Side-chain swaps in a minibinder against a bacterial PASTA domain-containing protein

Target, a PASTA domain-containing protein: MAVQGTPTVSGGQTTGTLSCAGPASSALADLTAMLNEAGYETKWELTGTDDLNRTATLVGSTASSELRATIDDADGMCQQVRFTYTD

Starting binder, 80 residues: SYDIFEAVEILIEIFKDEEKKNKLIEIFKENGISEDEIESLVESIDKAVKNEDDGKYSFDAKGVSPSLILRVAKILYKIQ

Co-folded model of the target and the binder:
């Protein structure tokens, strides 16, 4: 999973998109493990509006920084991962 | 095997029936899910059951790791 394109940086905030392929569940688990390994505490939420489309929101935080990622699922497959990093 | 989204949705449906819920919790204990993990999972799914409306739900996973849900998903798939 890698940064896709050029992130936007403004006022201590970086917004961008991560490349994703394969199951959205794997993207969620992998990002969580990466954040935990980097010293972030994590929490996550799922929302669903039908059986085929769901969104996972993952938030990693330290005392001074936050990464918020939104993982869009369609039929179990990762469609897009958007992130906002605030330092 | 079930993915995380499928597993959470299955748990929400099972937890609507108190007898099925209690049986499933015993199966989790038998399959090595710790008491602390079960307590956190039960709290999160119970809240999701209460907030579900017209097929829309919100599952707030504070204290529940994605890896725990994946372990639970394997158990659910085995017992179906």

The site on the target combined a helical face (Ser25, Leu28, Ala29, Thr32, Asn36), a strand running from Thr42 to Thr47, loop residues Gly48, Thr49 and Arg54, and neighboring strand residues Thr55 and Ala56. The starting binder paired its own strand with the target's and placed its first and fourth helices alongside. All structures and binding effects described here were inferred by computation, not observed. Each variant was built on the best design so far, called the current lead, and compared with it.

The first variant changed binder alanine 61 to methionine. This loop alanine lay against target Trp44 and shared a backbone hydrogen bond with it. The variant was predicted to bind much more weakly. It could not be placed reliably on the target, perhaps because the long side chain lacked room where the backbones met.

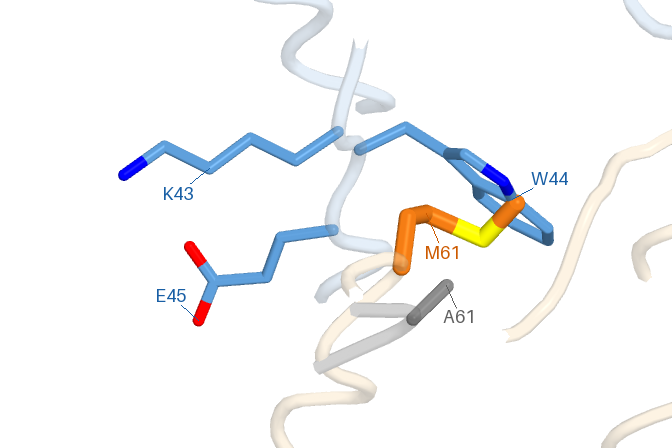
Alanine 61 to methionine, overlaid on the earlier pose near target Lys43, Trp44 and Glu45, with the old side chain gray, the new one orange and target residues blue. Each close-up shows one of several predicted models, with close polar atoms joined by dashes; the discussion ignores those that don't recur across predictions.

Next, binder phenylalanine 59 was changed to leucine. From the binder strand, Phe59 touched target Trp44 and Leu46 and hydrogen-bonded to the Leu46 backbone. The swap was predicted to diminish binding. The pose shifted, leaving Leu59 paired with Trp44 and out of contact with Leu46. The smaller side chain probably covered this hydrophobic patch less well.

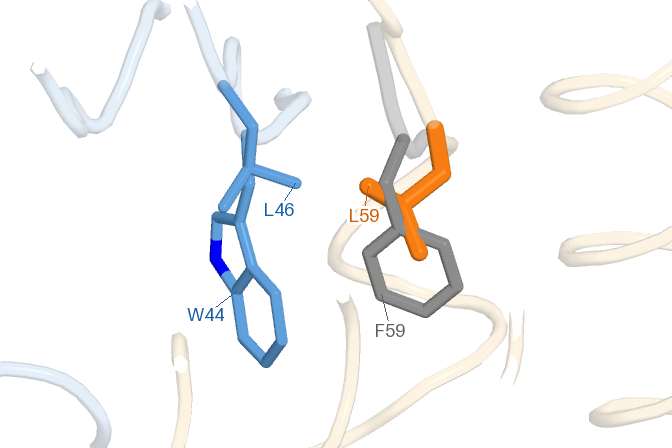
Phenylalanine 59 to leucine near target Trp44 and Leu46, with the old binder overlaid on the new pose.

Binder serine 40, in the third helix and without a stable target contact, was changed to asparagine. This variant was predicted to bind more tightly and became the current lead. Asn40 also stayed clear of the target, although binder Asp3 now touched target Ser25. The contacts offered no clear explanation for the gain.

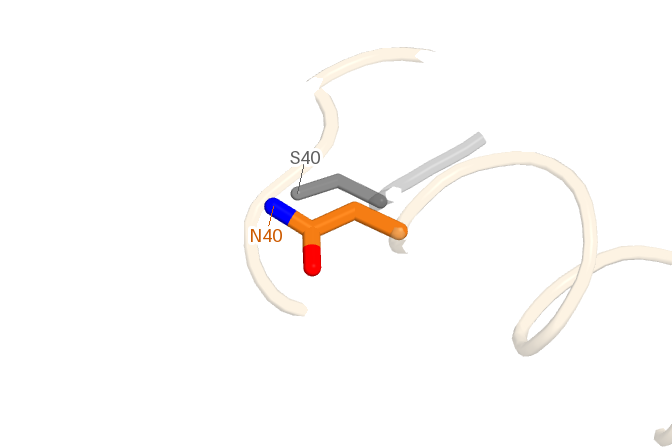
Serine 40 to asparagine, with no target residue near enough to draw.

Changing binder glutamate 9 to alanine altered a first-helix residue that formed a salt bridge with target Arg54. The swap was predicted to diminish binding sharply. Ala9 made no lasting contact, and binder Asp3 paired with Arg54 instead. That substitute evidently did not compensate, suggesting that the placement of the negative charge mattered.

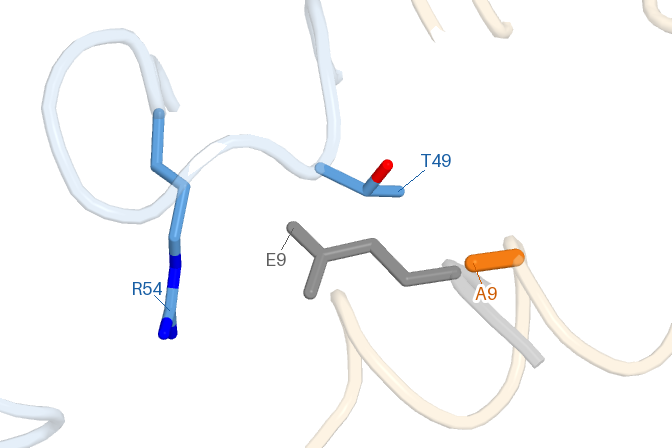
Glutamate 9 to alanine near target Thr49 and Arg54.

Binder serine 58, a strand residue that only grazed target Glu45, Leu46 and Thr47 in the current lead, was changed to valine. The variant was predicted to bind more weakly. Val58 grazed the same residues, while binder Tyr57 lost touch with Thr47. A hydroxyl may suit the nearby acid better, since Ser58 had hydrogen-bonded to Glu45 in the starting design.

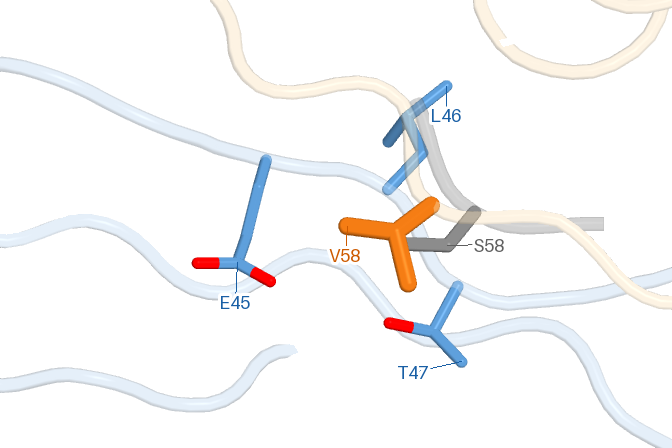
Serine 58 to valine beside target Glu45, Leu46 and Thr47.

Another variant changed binder tyrosine 57 to phenylalanine. The tyrosine rested on target Leu46, Thr47 and Gly48 and made a backbone hydrogen bond with Gly48. Binding was predicted to weaken. Phe57 still reached Leu46 and Gly48 but lost Thr47 and the backbone bond. Although it had no evident partner, the hydroxyl may have helped seat the ring and strand.

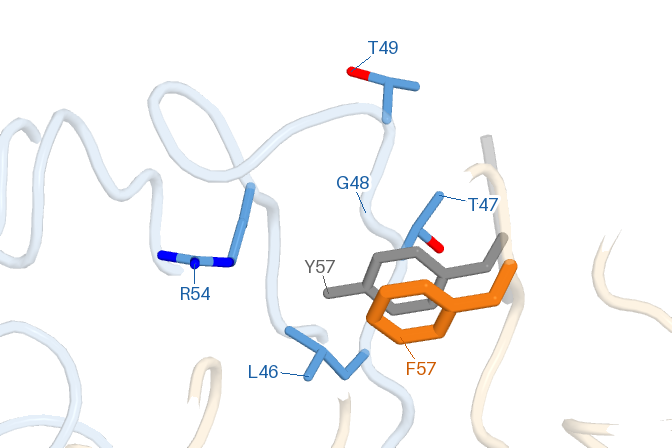
Tyrosine 57 to phenylalanine near target Leu46 to Thr49 and Arg54.

Binder glutamate 9, the salt-bridge partner of target Arg54, was then changed to tyrosine. This variant was predicted to bind far more weakly. Tyr9 touched target Leu46, Gly48 and Arg54 and hydrogen-bonded to the backbone of Thr47 and Gly48, while binder Tyr57 lost Leu46 and binder Lys56 lost Thr49. As with alanine, removing the charge was the likely cost, and added contacts did not repay it.

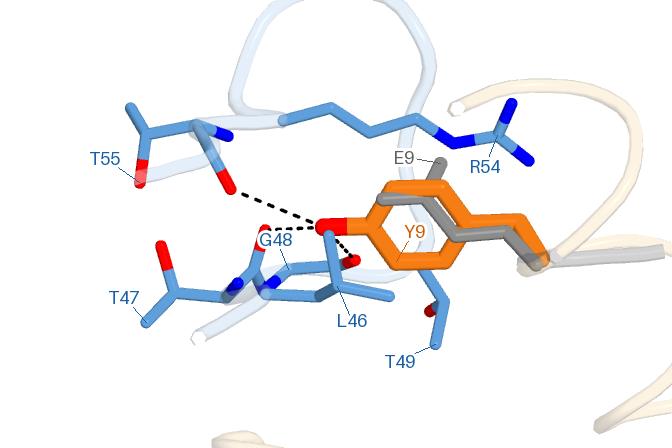
Glutamate 9 to tyrosine near target Leu46 to Thr49, Arg54 and Thr55, with the old binder overlaid on the new pose.

Binder phenylalanine 5 was changed to leucine. From the first helix, its ring reached target Ala24, Ser25, Leu28, Leu46, Arg54, Ala56 and Asp73. The swap was predicted to diminish binding greatly, and no dependable pose emerged. Leucine kept the hydrophobic character but probably lacked the breadth to fill this space between the target's helix and strands.

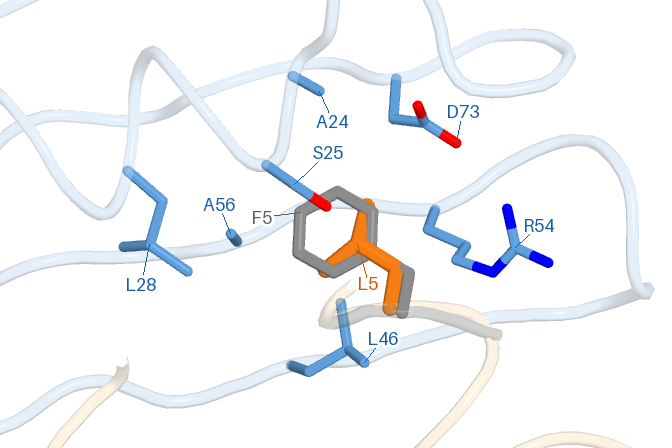
Phenylalanine 5 to leucine among target Ala24, Ser25, Leu28, Leu46, Arg54, Ala56 and Asp73.

One variant combined binder tyrosine 57 to asparagine with serine 58 to proline. Tyr57 lay along target Leu46 to Gly48, and Ser58 brushed Glu45 to Thr47. The pair was predicted to bind much more weakly. Asn57 touched only Thr47, without the Gly48 backbone bond, and Pro58 made no stable contact. Either could have been responsible, as asparagine offers little hydrophobic surface and proline fits poorly in strands.

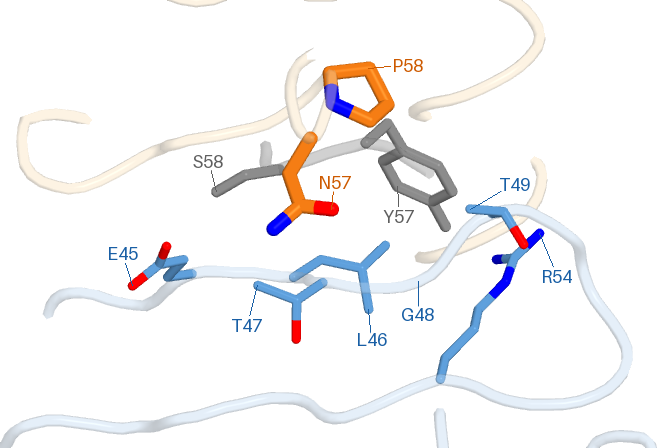
Tyrosine 57 to asparagine and serine 58 to proline near target Glu45 to Thr49 and Arg54.

Binder glycine 55 to asparagine was tested with tyrosine 57 to tryptophan. Gly55, in a loop, shared a backbone hydrogen bond with target Asp50, while Tyr57 covered Leu46 to Gly48. Together the swaps were predicted to diminish binding severely. Both new residues kept the old contacts, and Asn55 also packed against Asp50, though binder Asp3 left target Ser25. These small changes did not explain so large a loss, and neither swap could be singled out.

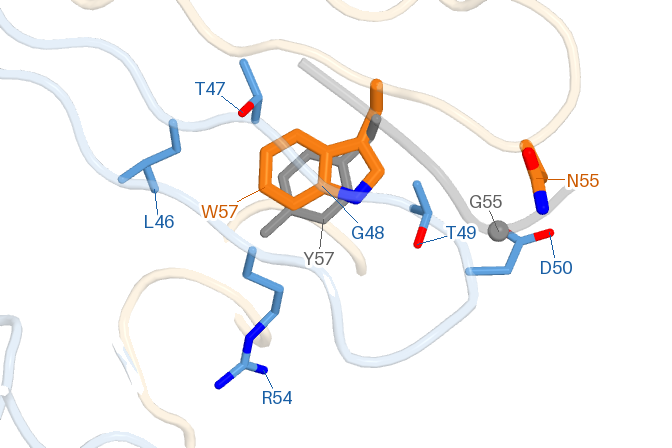
Glycine 55 to asparagine and tyrosine 57 to tryptophan near target Leu46 to Asp50 and Arg54.

Binder isoleucine 38, in the third helix and away from the target, was changed to valine. The variant was predicted to bind more weakly. Val38 made no target contact either, but binder Asp3 lost Ser25 and binder Tyr57 lost Thr47. Any effect was presumably indirect, perhaps through looser packing within the binder.

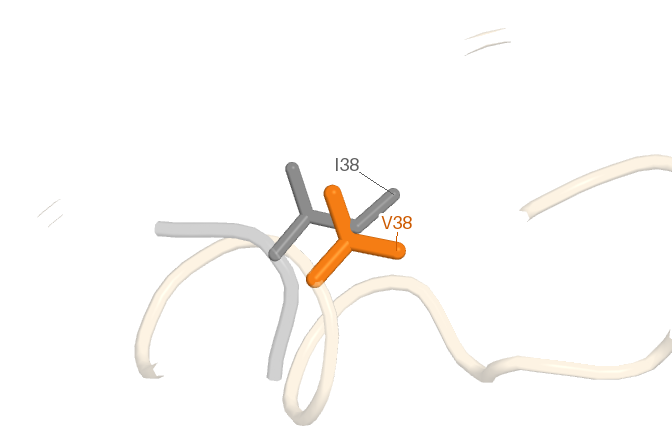
Isoleucine 38 to valine, with no target residue within drawing range.

Binder alanine 61, packed and backbone-bonded to target Trp44, was next changed to tyrosine. This was predicted to diminish binding greatly. Tyr61 retained both interactions, but farther along the strand binder Tyr57 lost its bond to target Gly48 and binder Lys56 lost Thr49. Together with the methionine result, this suggested that bulk at position 61 disturbed the strand pairing.

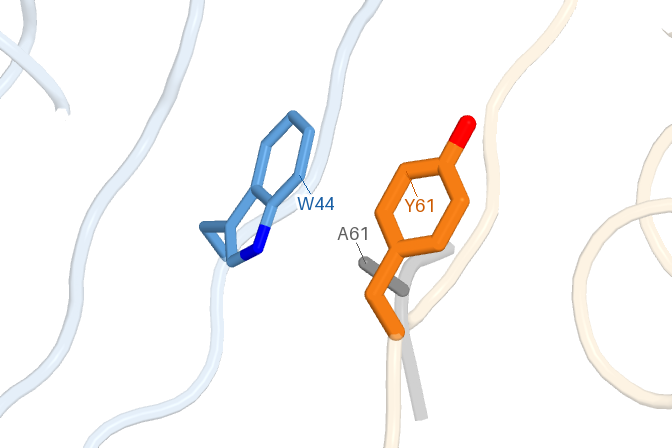
Alanine 61 to tyrosine beside target Trp44.

Binder glycine 55, backbone-bonded to target Asp50, was changed to alanine. The swap was predicted to boost binding, and the variant became the current lead. The pose shifted, and Ala55 packed against and backbone-bonded to target Gly48. Binder Asp3 gained a salt bridge with Arg54, Ile4 reached Leu46, and Phe5 exchanged Ala24 and Asp73 for Thr55. The methyl group may have steadied the loop in a better-fitting alignment with the target strand.

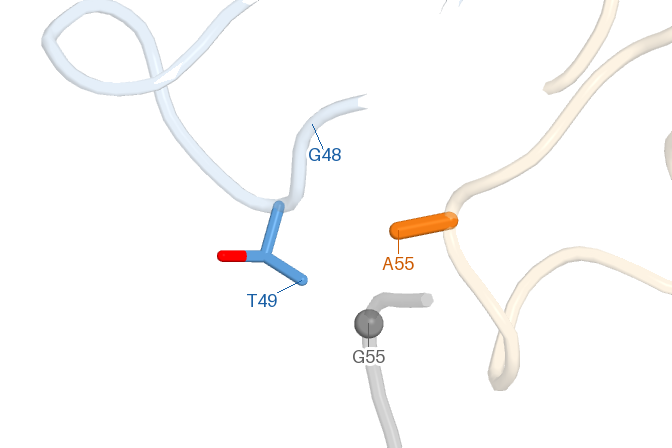
Glycine 55 to alanine near target Gly48 and Thr49, with the old binder overlaid on the new pose.

Binder serine 65 to threonine was paired with serine 67 to alanine. Ser65, just before the fourth helix, skimmed target Trp44, and Ser67, within that helix, skimmed Ala29. The variant was predicted to bind more tightly and took over as the current lead. The contacts stayed just as light and did not account for the gain. Alanine favors helices and threonine can cap them, so a steadier helix was plausible, but the two swaps were not separated.

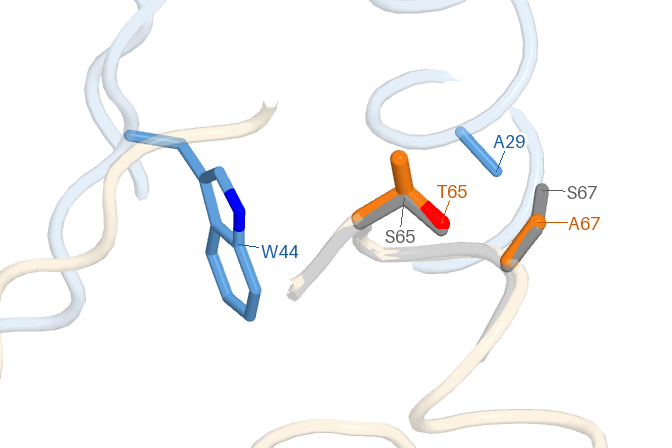
Serine 65 to threonine and serine 67 to alanine near target Trp44 and Ala29.

A further variant joined binder aspartate 3 to phenylalanine with phenylalanine 59 to tyrosine. In the current lead, Asp3 formed a salt bridge with target Arg54, and Phe59 was packed and backbone-bonded to Trp44. The combination was predicted to bind far more weakly and gave no reliable pose. The lost charge, a hydroxyl added at a hydrophobic contact, or both may have been the cause.

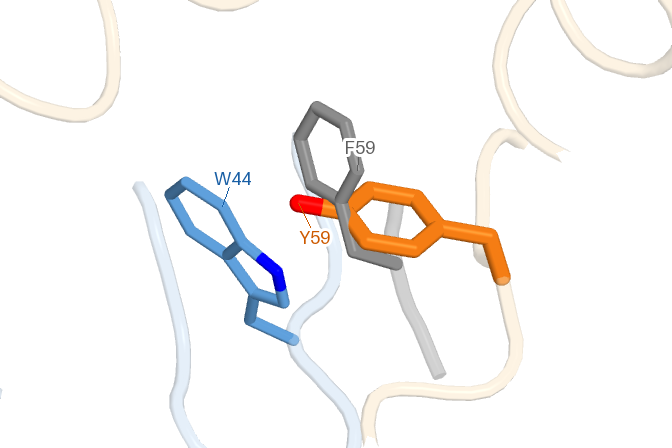
Phenylalanine 59 to tyrosine beside target Trp44.

Binder tyrosine 57 to leucine was combined with leucine 70 to asparagine. Tyr57 now made its backbone bond with target Leu46, and Leu70, in the fourth helix, rested on Ser25. These swaps were predicted to diminish binding steeply. Leu57 kept the backbone bond, but Asn70 only brushed Ser25 and Ala29, and binder Ile4 lost its hydrogen bond to Ser25. New contacts, including a salt bridge from binder Lys56 to target Glu45, did not compensate. Weaker packing on the target helix was one possible cause, and loss of the aromatic ring another.

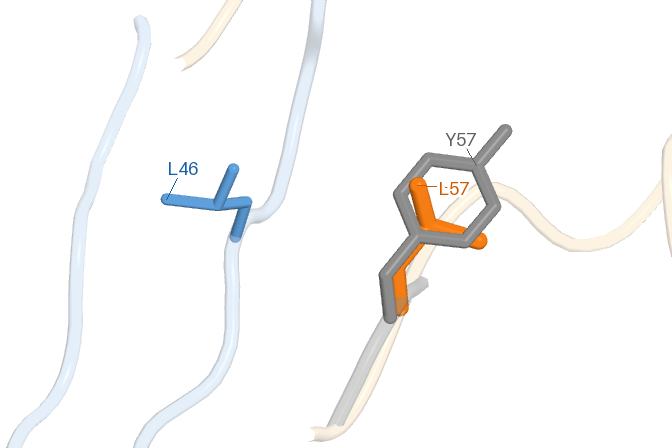
Tyrosine 57 to leucine beside target Leu46.

Binder valine 42, a third-helix residue with no persistent target contact, was changed to isoleucine. Predicted binding was essentially unchanged, and the current lead was kept. Ile42 likewise stayed off the target, consistent with a conservative swap outside the interface.

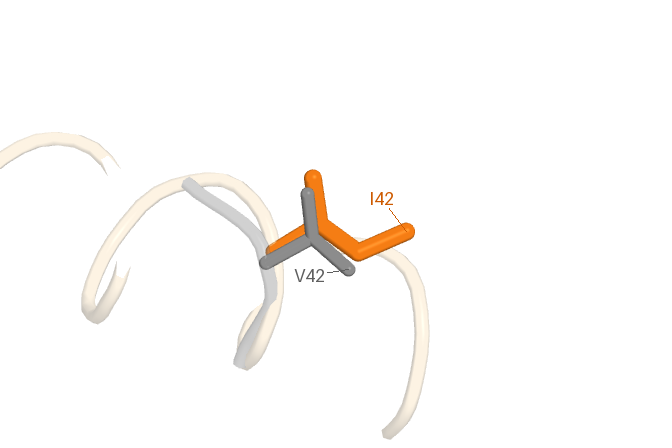
Valine 42 to isoleucine, with no target residue close enough to show.

The best design overall carried serine 40 to asparagine, glycine 55 to alanine, serine 65 to threonine and serine 67 to alanine. It was predicted to bind much more tightly than the starting binder, with a confidently modelled interface.

Its sequence was: SYDIFEAVEILIEIFKDEEKKNKLIEIFKENGISEDEIENLVESIDKAVKNEDDAKYSFDAKGVTPALILRVAKILYKIQ

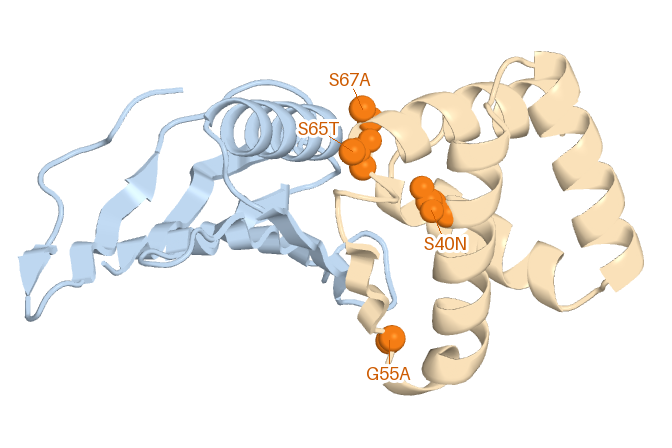
The final complex, with the target pale blue, the binder pale orange and side chains that differ from the start as orange spheres.

The predictions favored a binder that paired with the target strand and covered its hydrophobic residues. In the best design, binder Ala55, Tyr57, Phe59 and Ala61 made backbone bonds with target Gly48, Leu46, Trp44 and Thr42, respectively. Binder Ile4, Phe5 and Val8 covered Leu46, while Ile4, Phe59, Pro66 and Ile69 surrounded Trp44. Binder Pro66 and Leu70 met the target helix.

The preferred binder side chains were phenylalanine at 5 and 59, tyrosine at 57, serine at 58 beside target Glu45, and alanine at 55 and 61. Acidic residues near target Arg54 were also favored: Glu9 formed the salt bridge in the earlier pose, where both replacements fared badly, and Asp3 formed it in the final one. The predictions argued against bulk at 61, smaller side chains at 5, 38 or 59, and removing those acids. Proline at 58 and a polar residue at 70 were suspect only on the evidence of paired swaps.